Varying a minibinder against Aureimonas Omp10

The target is the outer membrane lipoprotein Omp10 from Aureimonas.

Target sequence: MRPALVLASLVGAASALSGCQLEPQRQIALAPPQAVIEGQWNSVGGPVAYISSFSAGRFTSKTADGARVLADGSYTKTSPTQVAIIFTSTTRNTRESVNCNLMSAERLACVNSAGARFELARRAGV

Starting minibinder sequence: SSKADKAFERMIMEIIKKQMKKYLKEKKKDGKKALKAFRKKLKQIEKFLLIFDPLGKKILSKVKAAVADFFRRNPPPSQ

The two are predicted to dock like this:
Amino acid sequence: MRPALVLASLVGAASALSGCQLEPQRQIALAPPQAVIEGQWNSVGGPVAYISSFSAGRFTSKTADGARVLADGSYTKTSPTQVAIIFTSTTRNTRESVNCNLMSAERLACVNSAGARFELARRAGV
Amino acid sequence: SSKADKAFERMIMEIIKKQMKKYLKEKKKDGKKALKAFRKKLKQIEKFLLIFDPLGKKILSKVKAAVADFFRRNPPPSQ
Repeated sequence: MRPALVLASLVGAASALSGCQLEPQRQIALAPPQAVIEGQWNSVGGPVAYISSFSAGRFTSKTADGARVLADGSYTKTSPTQVAIIFTSTTRNTRESVNCNLMSAERLACVNSAGARFELARRAGV
Repeated sequence: SSKADKAFERMIMEIIKKQMKKYLKEKKKDGKKALKAFRKKLKQIEKFLLIFDPLGKKILSKVKAAVADFFRRNPPPSQ
């Protein structure tokens, strides 16, 4: 008679393979949630419009017309809402430090070592 | 100072000179309103300097001296 009984054996083997397929989700462990600051941010207020950029550990600030680099440095995420920035001021070639808090997904509140407070607003579409 | 320091100083001095010209134009209509607007812009320039040049007291002193000289030559409205 026909090999209908052989099909039952193959179903058991397929079930074992399905179990193995679920294991790769464990291997795709994403980094724990951290401050999501990457992208570009507009200055808020002030006499000079500038854009700050966070990408791959690098921090830069440039005037909005792109004509002048104001700061170039690095950042470290110190908590889910906090970022420490160290940059060289392009005007004086000195190291400066800034600490920023994510007040929301769209707003950073920052303070530098001299106590100057400023805010950044996330740019749409970038 | 360095070439970059001088370029930054020129940028700041150009911004303040532009605000002085705006003040002179606007004071013809309302001198007290023009003075208030100028002082607001001056505070914003000082804050910008503290963010990107926190040890740059030299530029801030030049701004303050330029403003004092400007109002010596263009007295603000009396109280």

All the structures and binding effects described here are computed predictions, not laboratory measurements.

The Ala7Leu/Phe52Ala variant's predicted grip on the target is far looser than that of the starting binder. Ala7, in the binder's first helix, only grazes target Arg68, whereas Phe52, in the second helix, rests against target Tyr50, Ser61, Leu70 and Ala71. The variant has no reliable bound model, so its new contacts are unknown. Cutting a phenyl ring down to a methyl group is the likelier cause, but this pair of mutations cannot show that. The starting sequence remains the working design.

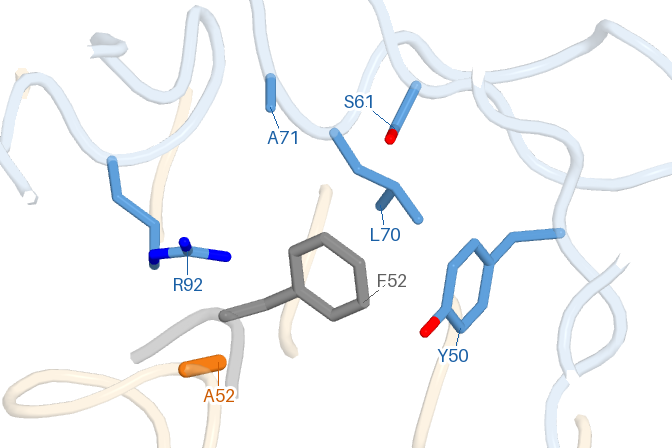
Phe52Ala beside target Tyr50, Ser61, Leu70 and Ala71, with the old side chain in gray, the new one in orange and target residues in blue. Throughout, dashed lines are the polar contacts of just the one model drawn; the discussion ignores those that don't recur across predictions.

Here is the call for Phe52Ser: predicted binding is sharply down. Again the binder cannot be placed with confidence, and this time a single mutation is responsible. Serine is small and polar, so it probably cannot cover the largely nonpolar patch around target Tyr50, Leu70 and Ala71 as the ring does. The mutation is dropped.

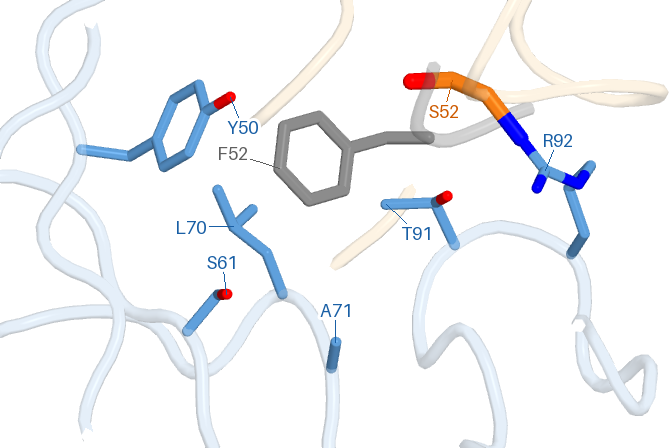
Phe52Ser with target Tyr50, Ser61, Leu70, Ala71, Thr91 and Arg92.

It would seem that Met11Leu/Phe52Leu leaves modelled affinity much lower. In the working design, Met11 of the first helix lies against target Arg68, but the variant yields no trustworthy pose to compare. Leucine keeps position 52 hydrophobic, which hints that the size and flatness of the ring matter too, although Met11Leu may share the blame. Neither mutation is kept.

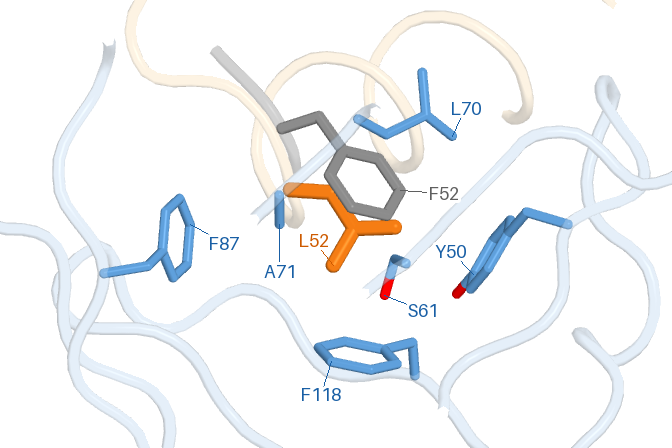
Phe52Leu among target Tyr50, Ser61, Leu70, Ala71, Phe87 and Phe118.

The change is Asp5Asn, and the predicted effect is a tighter hold on the target. Asp5, early in the binder's first helix, only brushes target Thr91 and Arg92. Asn5 settles against Thr91 and forms a hydrogen bond to its backbone. An amide is about the size of a carboxylate but is neutral and can donate hydrogen bonds, which may suit a close approach to this target loop. Asp5Asn enters the working design.

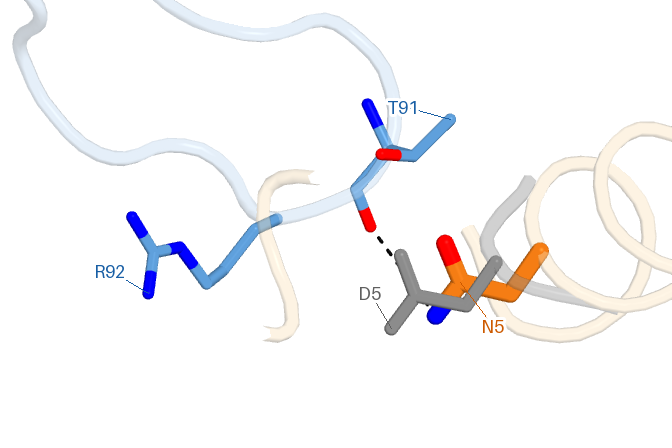
Asp5Asn next to target Thr91 and Arg92.

The Phe52Asn variant's computed grip is far looser than that of the new working design. The ring's contacts with target Tyr50, Leu70 and Ala71 give way to an uncertain placement of the whole binder. The amide that helps beside a loop backbone is presumably too small and polar for this patch of strand, much as serine is. Phe52 stays.

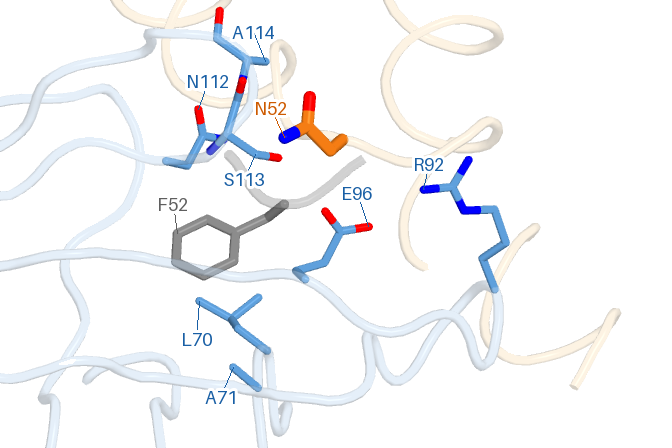
Phe52Asn, with the variant laid onto the earlier design's pose, near target Leu70, Ala71, Arg92, Glu96 and Asn112.

For Pro54Ala, the call is that predicted binding is down. Pro54 sits in the loop after the binder's second helix and lightly touches target Ser89 and Arg92, while Ala54 just reaches target Glu96. Such faint contacts do not explain the loss. Proline restricts the backbone, so it may help hold the loop in a useful shape, and the working design retains it.

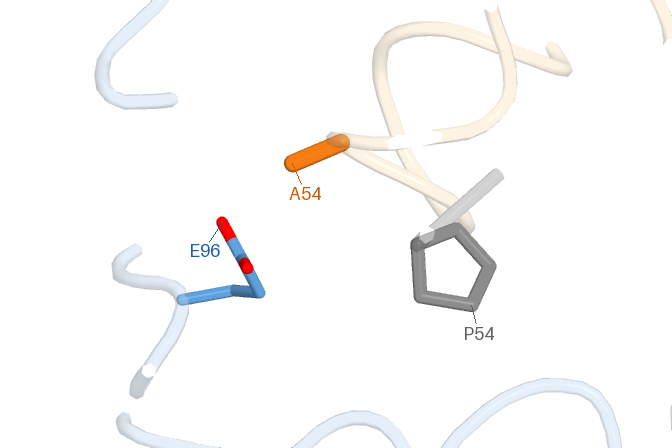
Pro54Ala near target Glu96, with the old binder laid onto the new pose.

Ser1Tyr appears to leave computed affinity lower. The serine at the binder's N terminus skims target Thr91, and the much larger tyrosine finds no lasting partner. Binder Phe8 does gain a contact with target Leu70, so the contacts offer no clear reason for the decline. The variant is set aside.

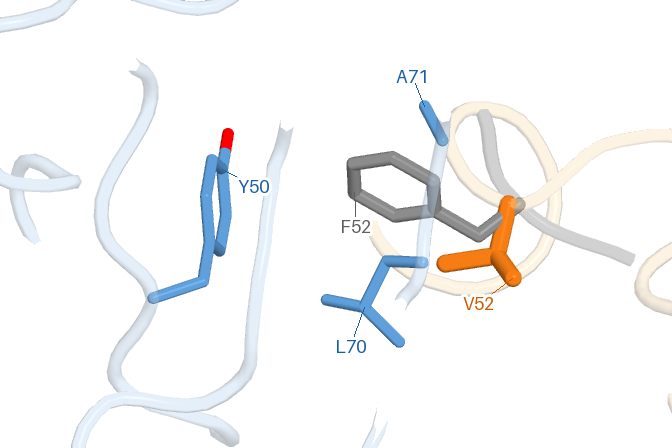
Ser1Tyr near target Thr91, with the old binder laid onto the new pose.

With Phe48Tyr, the binder's predicted hold becomes far looser. Phe48, one helical turn before Phe52, nestles among target Pro47, Val48, Tyr50 and Leu70, and the variant has no dependable pose. Tyrosine adds only a hydroxyl, which suggests that this nonpolar site lacks either the room or a hydrogen-bond partner for it. The mutation is not carried forward.

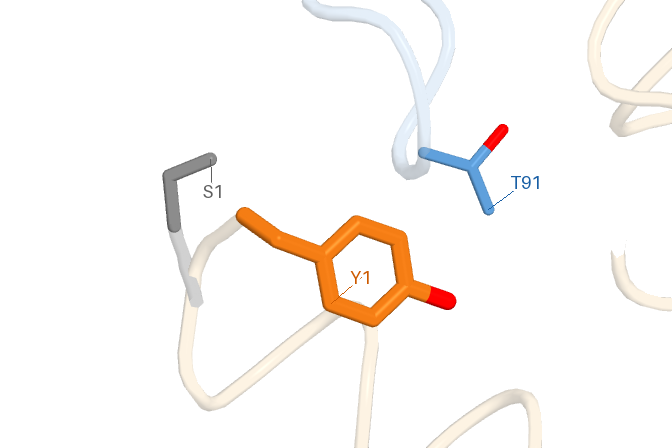
Ser1Tyr and target Thr91.



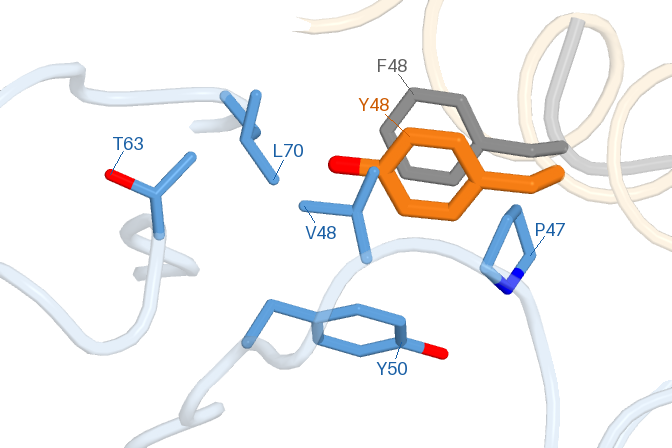
Phe48Tyr among target Pro47, Val48, Tyr50, Thr63 and Leu70.

The Phe48Leu variant's modelled grip is looser than before. Leu48 still meets target Pro47 and Val48 but no longer reaches Tyr50 or Leu70. Elsewhere, binder Phe8 trades target Thr91 for Leu70, and binder Gln44 picks up target Pro47. Underfilling the site with a nonpolar side chain seems to cost less than adding a hydroxyl, but phenylalanine outperforms both and is retained.

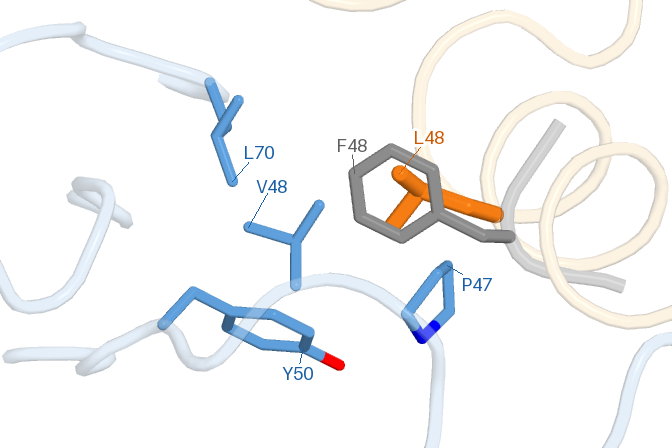
Phe48Leu with target Pro47, Val48, Tyr50 and Leu70.

Here is the call for Leu55Gly: predicted binding is up. Leu55, in the binder's loop, leans on target Arg92, which Gly55 hardly reaches. Meanwhile binder Phe8 gains a contact with target Leu70. Glycine can adopt backbone angles that other residues find difficult, so it may let the loop relax and the binder seat better despite the reduced local contact. Leu55Gly joins Asp5Asn in the working design.

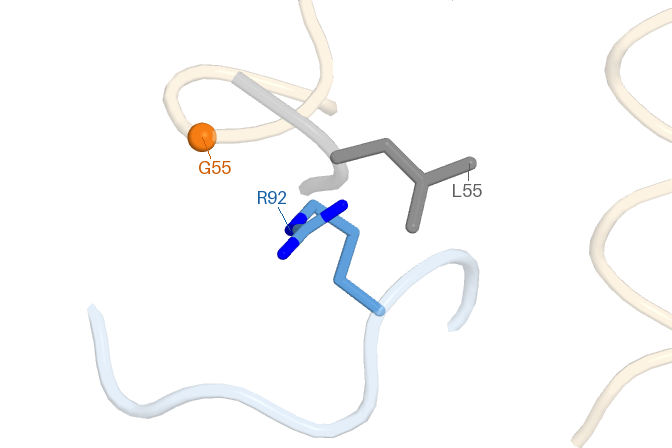
Leu55Gly beside target Arg92.

It would seem that Lys47Ala/Leu50Phe leaves predicted affinity much lower. Both positions are in the binder's second helix. Lys47 hydrogen-bonds to the backbone of target Arg117, while Leu50 bonds through its own backbone to target Asn112 and lies against Ala114 and Ala116. In the variant both bonds are gone, leaving only glancing contacts with target Asn112 and Ala116. Alanine lacks lysine's reach and amino group, and the bulkier ring may push the backbone away, but their shares cannot be separated. Both are discarded.

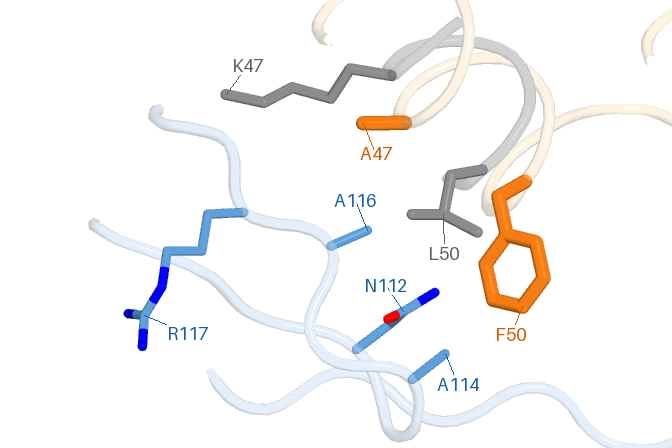
Lys47Ala/Leu50Phe with target Asn112, Ala114, Ala116 and Arg117.

The change is Asn5His/Asp53Asn, and the expected hold on the target is tighter. His5 keeps the hydrogen bond to the backbone of target Thr91. In the binder's loop, Asn53 preserves the aspartate's hydrogen bond to Thr91 and its contact with target Arg92. Both positions pack less against Thr91, but the backbone of binder Pro54 gains a hydrogen bond to Arg92. That bond may account for the improvement, though neither mutation can be credited alone. Both go into the working design.

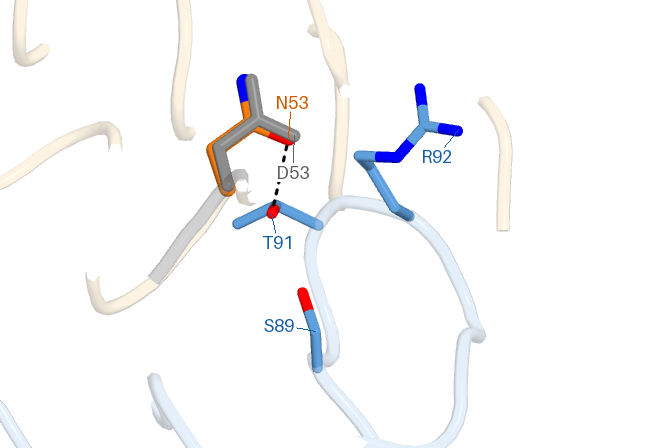
Asp53Asn beside target Ser89, Thr91 and Arg92.

The Phe8Val/Leu50Ile/Phe52His/Asn53Glu variant's predicted grip is far looser. In the working design, Phe8 touches target Leu70 and Thr91, Leu50 and Asn53 make the contacts just described, and Phe52 adds backbone hydrogen bonds to target Ser89 and Thr91 to its ring packing. No convincing pose emerges after the mutations. A smaller, more polar ring at position 52 is a reasonable suspect, but any of the changes could contribute, and none is kept.

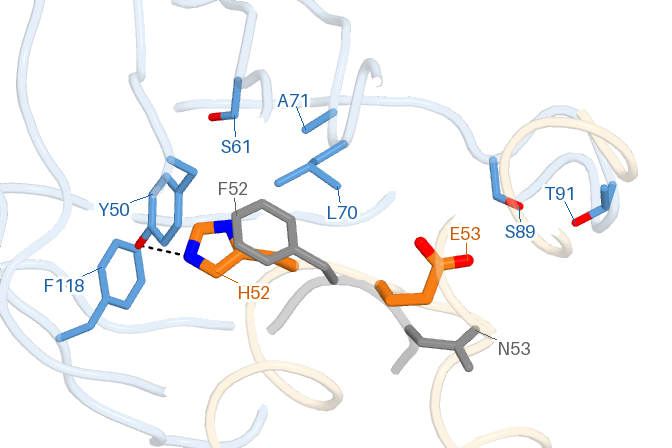
Phe52His/Asn53Glu among target Tyr50, Ser61, Leu70, Ala71, Ser89 and Thr91.

For Phe52Leu/Gly56Lys, the call is that computed binding is steeply down. Leu52 keeps only target Leu70, losing Tyr50, Ser61 and Ala71 along with the backbone bonds to Ser89 and Thr91. In the binder's loop, Lys56 presses against target Arg92, which glycine merely grazes, and Pro54 loses its bond to that arginine. An underfilled patch and two neighboring positive charges could both play a part. The working design is unchanged.

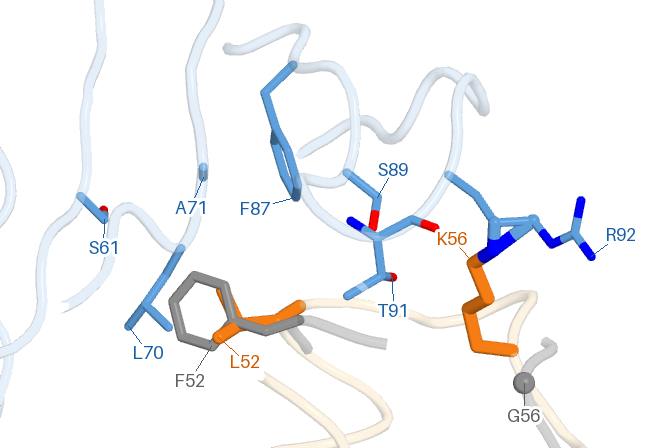
Phe52Leu/Gly56Lys with target Ser61, Leu70, Ala71, Ser89, Thr91 and Arg92.

Met11Phe/Ile15Val/Gln19Glu/Lys41Ser appears to leave modelled affinity higher. Along the binder's first helix, Phe11 keeps methionine's contact with target Arg68 and adds Val48 and Thr63. Val15 sits against target Pro47 and Val48, which isoleucine only skims, and Glu19 reaches Pro47 where glutamine has no stable contact. Ser41, in the second helix, also settles on Pro47, which lysine scarcely touches. Binder Phe8 gives up target Leu70 and binder Phe48 gives up target Pro47, but broader packing around this nonpolar target loop plausibly outweighs those losses. The mutations share the credit and are adopted together.

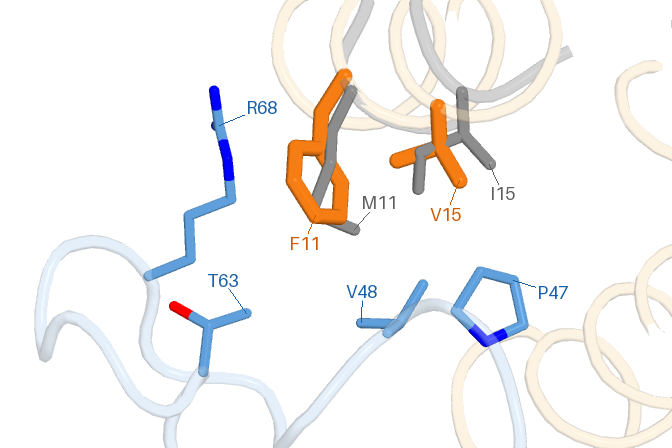
Met11Phe/Ile15Val with target Pro47, Val48, Thr63 and Arg68.

With Val15Asp/Asn53Glu, the predicted hold is far looser, and the binder's position becomes uncertain. Aspartate puts a charge where Val15 meets target Pro47 and Val48, and burying a charge against nonpolar groups is usually costly. Glutamate is longer than either aspartate or asparagine at position 53 and may spoil the hydrogen bond to target Thr91. Either could explain the result, and both are dropped.

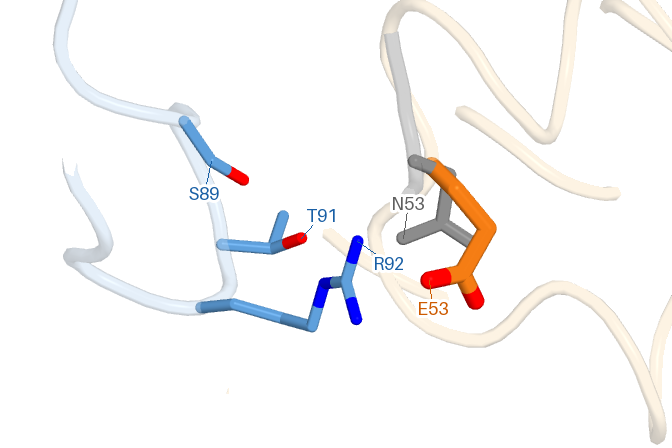
Asn53Glu beside target Ser89, Thr91 and Arg92.

The best design overall carries Asp5His/Met11Phe/Ile15Val/Gln19Glu/Lys41Ser/Asp53Asn/Leu55Gly and is predicted to bind far better than the start, with a confidently modelled interface.

Final sequence: SSKAHKAFERFIMEVIKKEMKKYLKEKKKDGKKALKAFRKSLKQIEKFLLIFNPGGKKILSKVKAAVADFFRRNPPPSQ

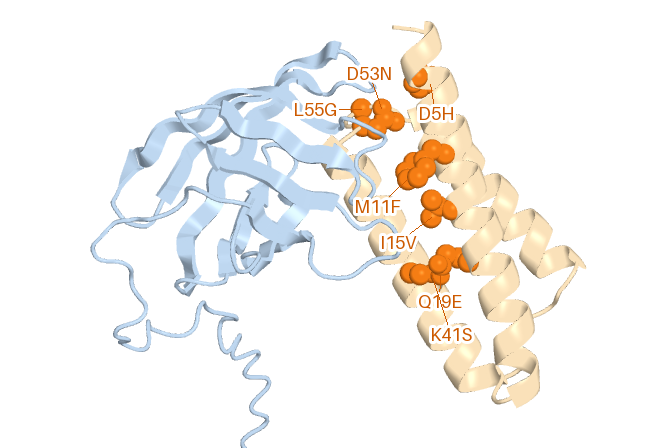
The whole final complex, with the target in pale blue, the binder in pale orange and the side chains that differ from the start as orange spheres.

Above all, the predictions favor phenylalanine at binder positions 48 and 52, covering the target surface formed by Val48, Tyr50, Ser61, Leu70 and Ala71. Tyrosine and leucine both fall short at 48, as do small polar residues at 52, and every variant lacking Phe52 fares far worse. Beside this core, the models favor Phe11, Val15, Glu19 and Ser41 as a group, extending the packing over target Pro47, Val48, Thr63 and Arg68.

At the target's Thr91 and Arg92 loop, the predictions favor hydrogen-bonding side chains such as histidine or asparagine at binder position 5 and asparagine at 53, followed by proline at 54 and glycine at 55. Binder Lys47 and Leu50 are best kept together, with their hydrogen bonds to target Arg117 and Asn112. A bulky tyrosine at the binder's N terminus is disfavored. More tentatively, since each comes with other mutations, the predictions argue against a charge at position 15, glutamate at 53 and lysine at 56.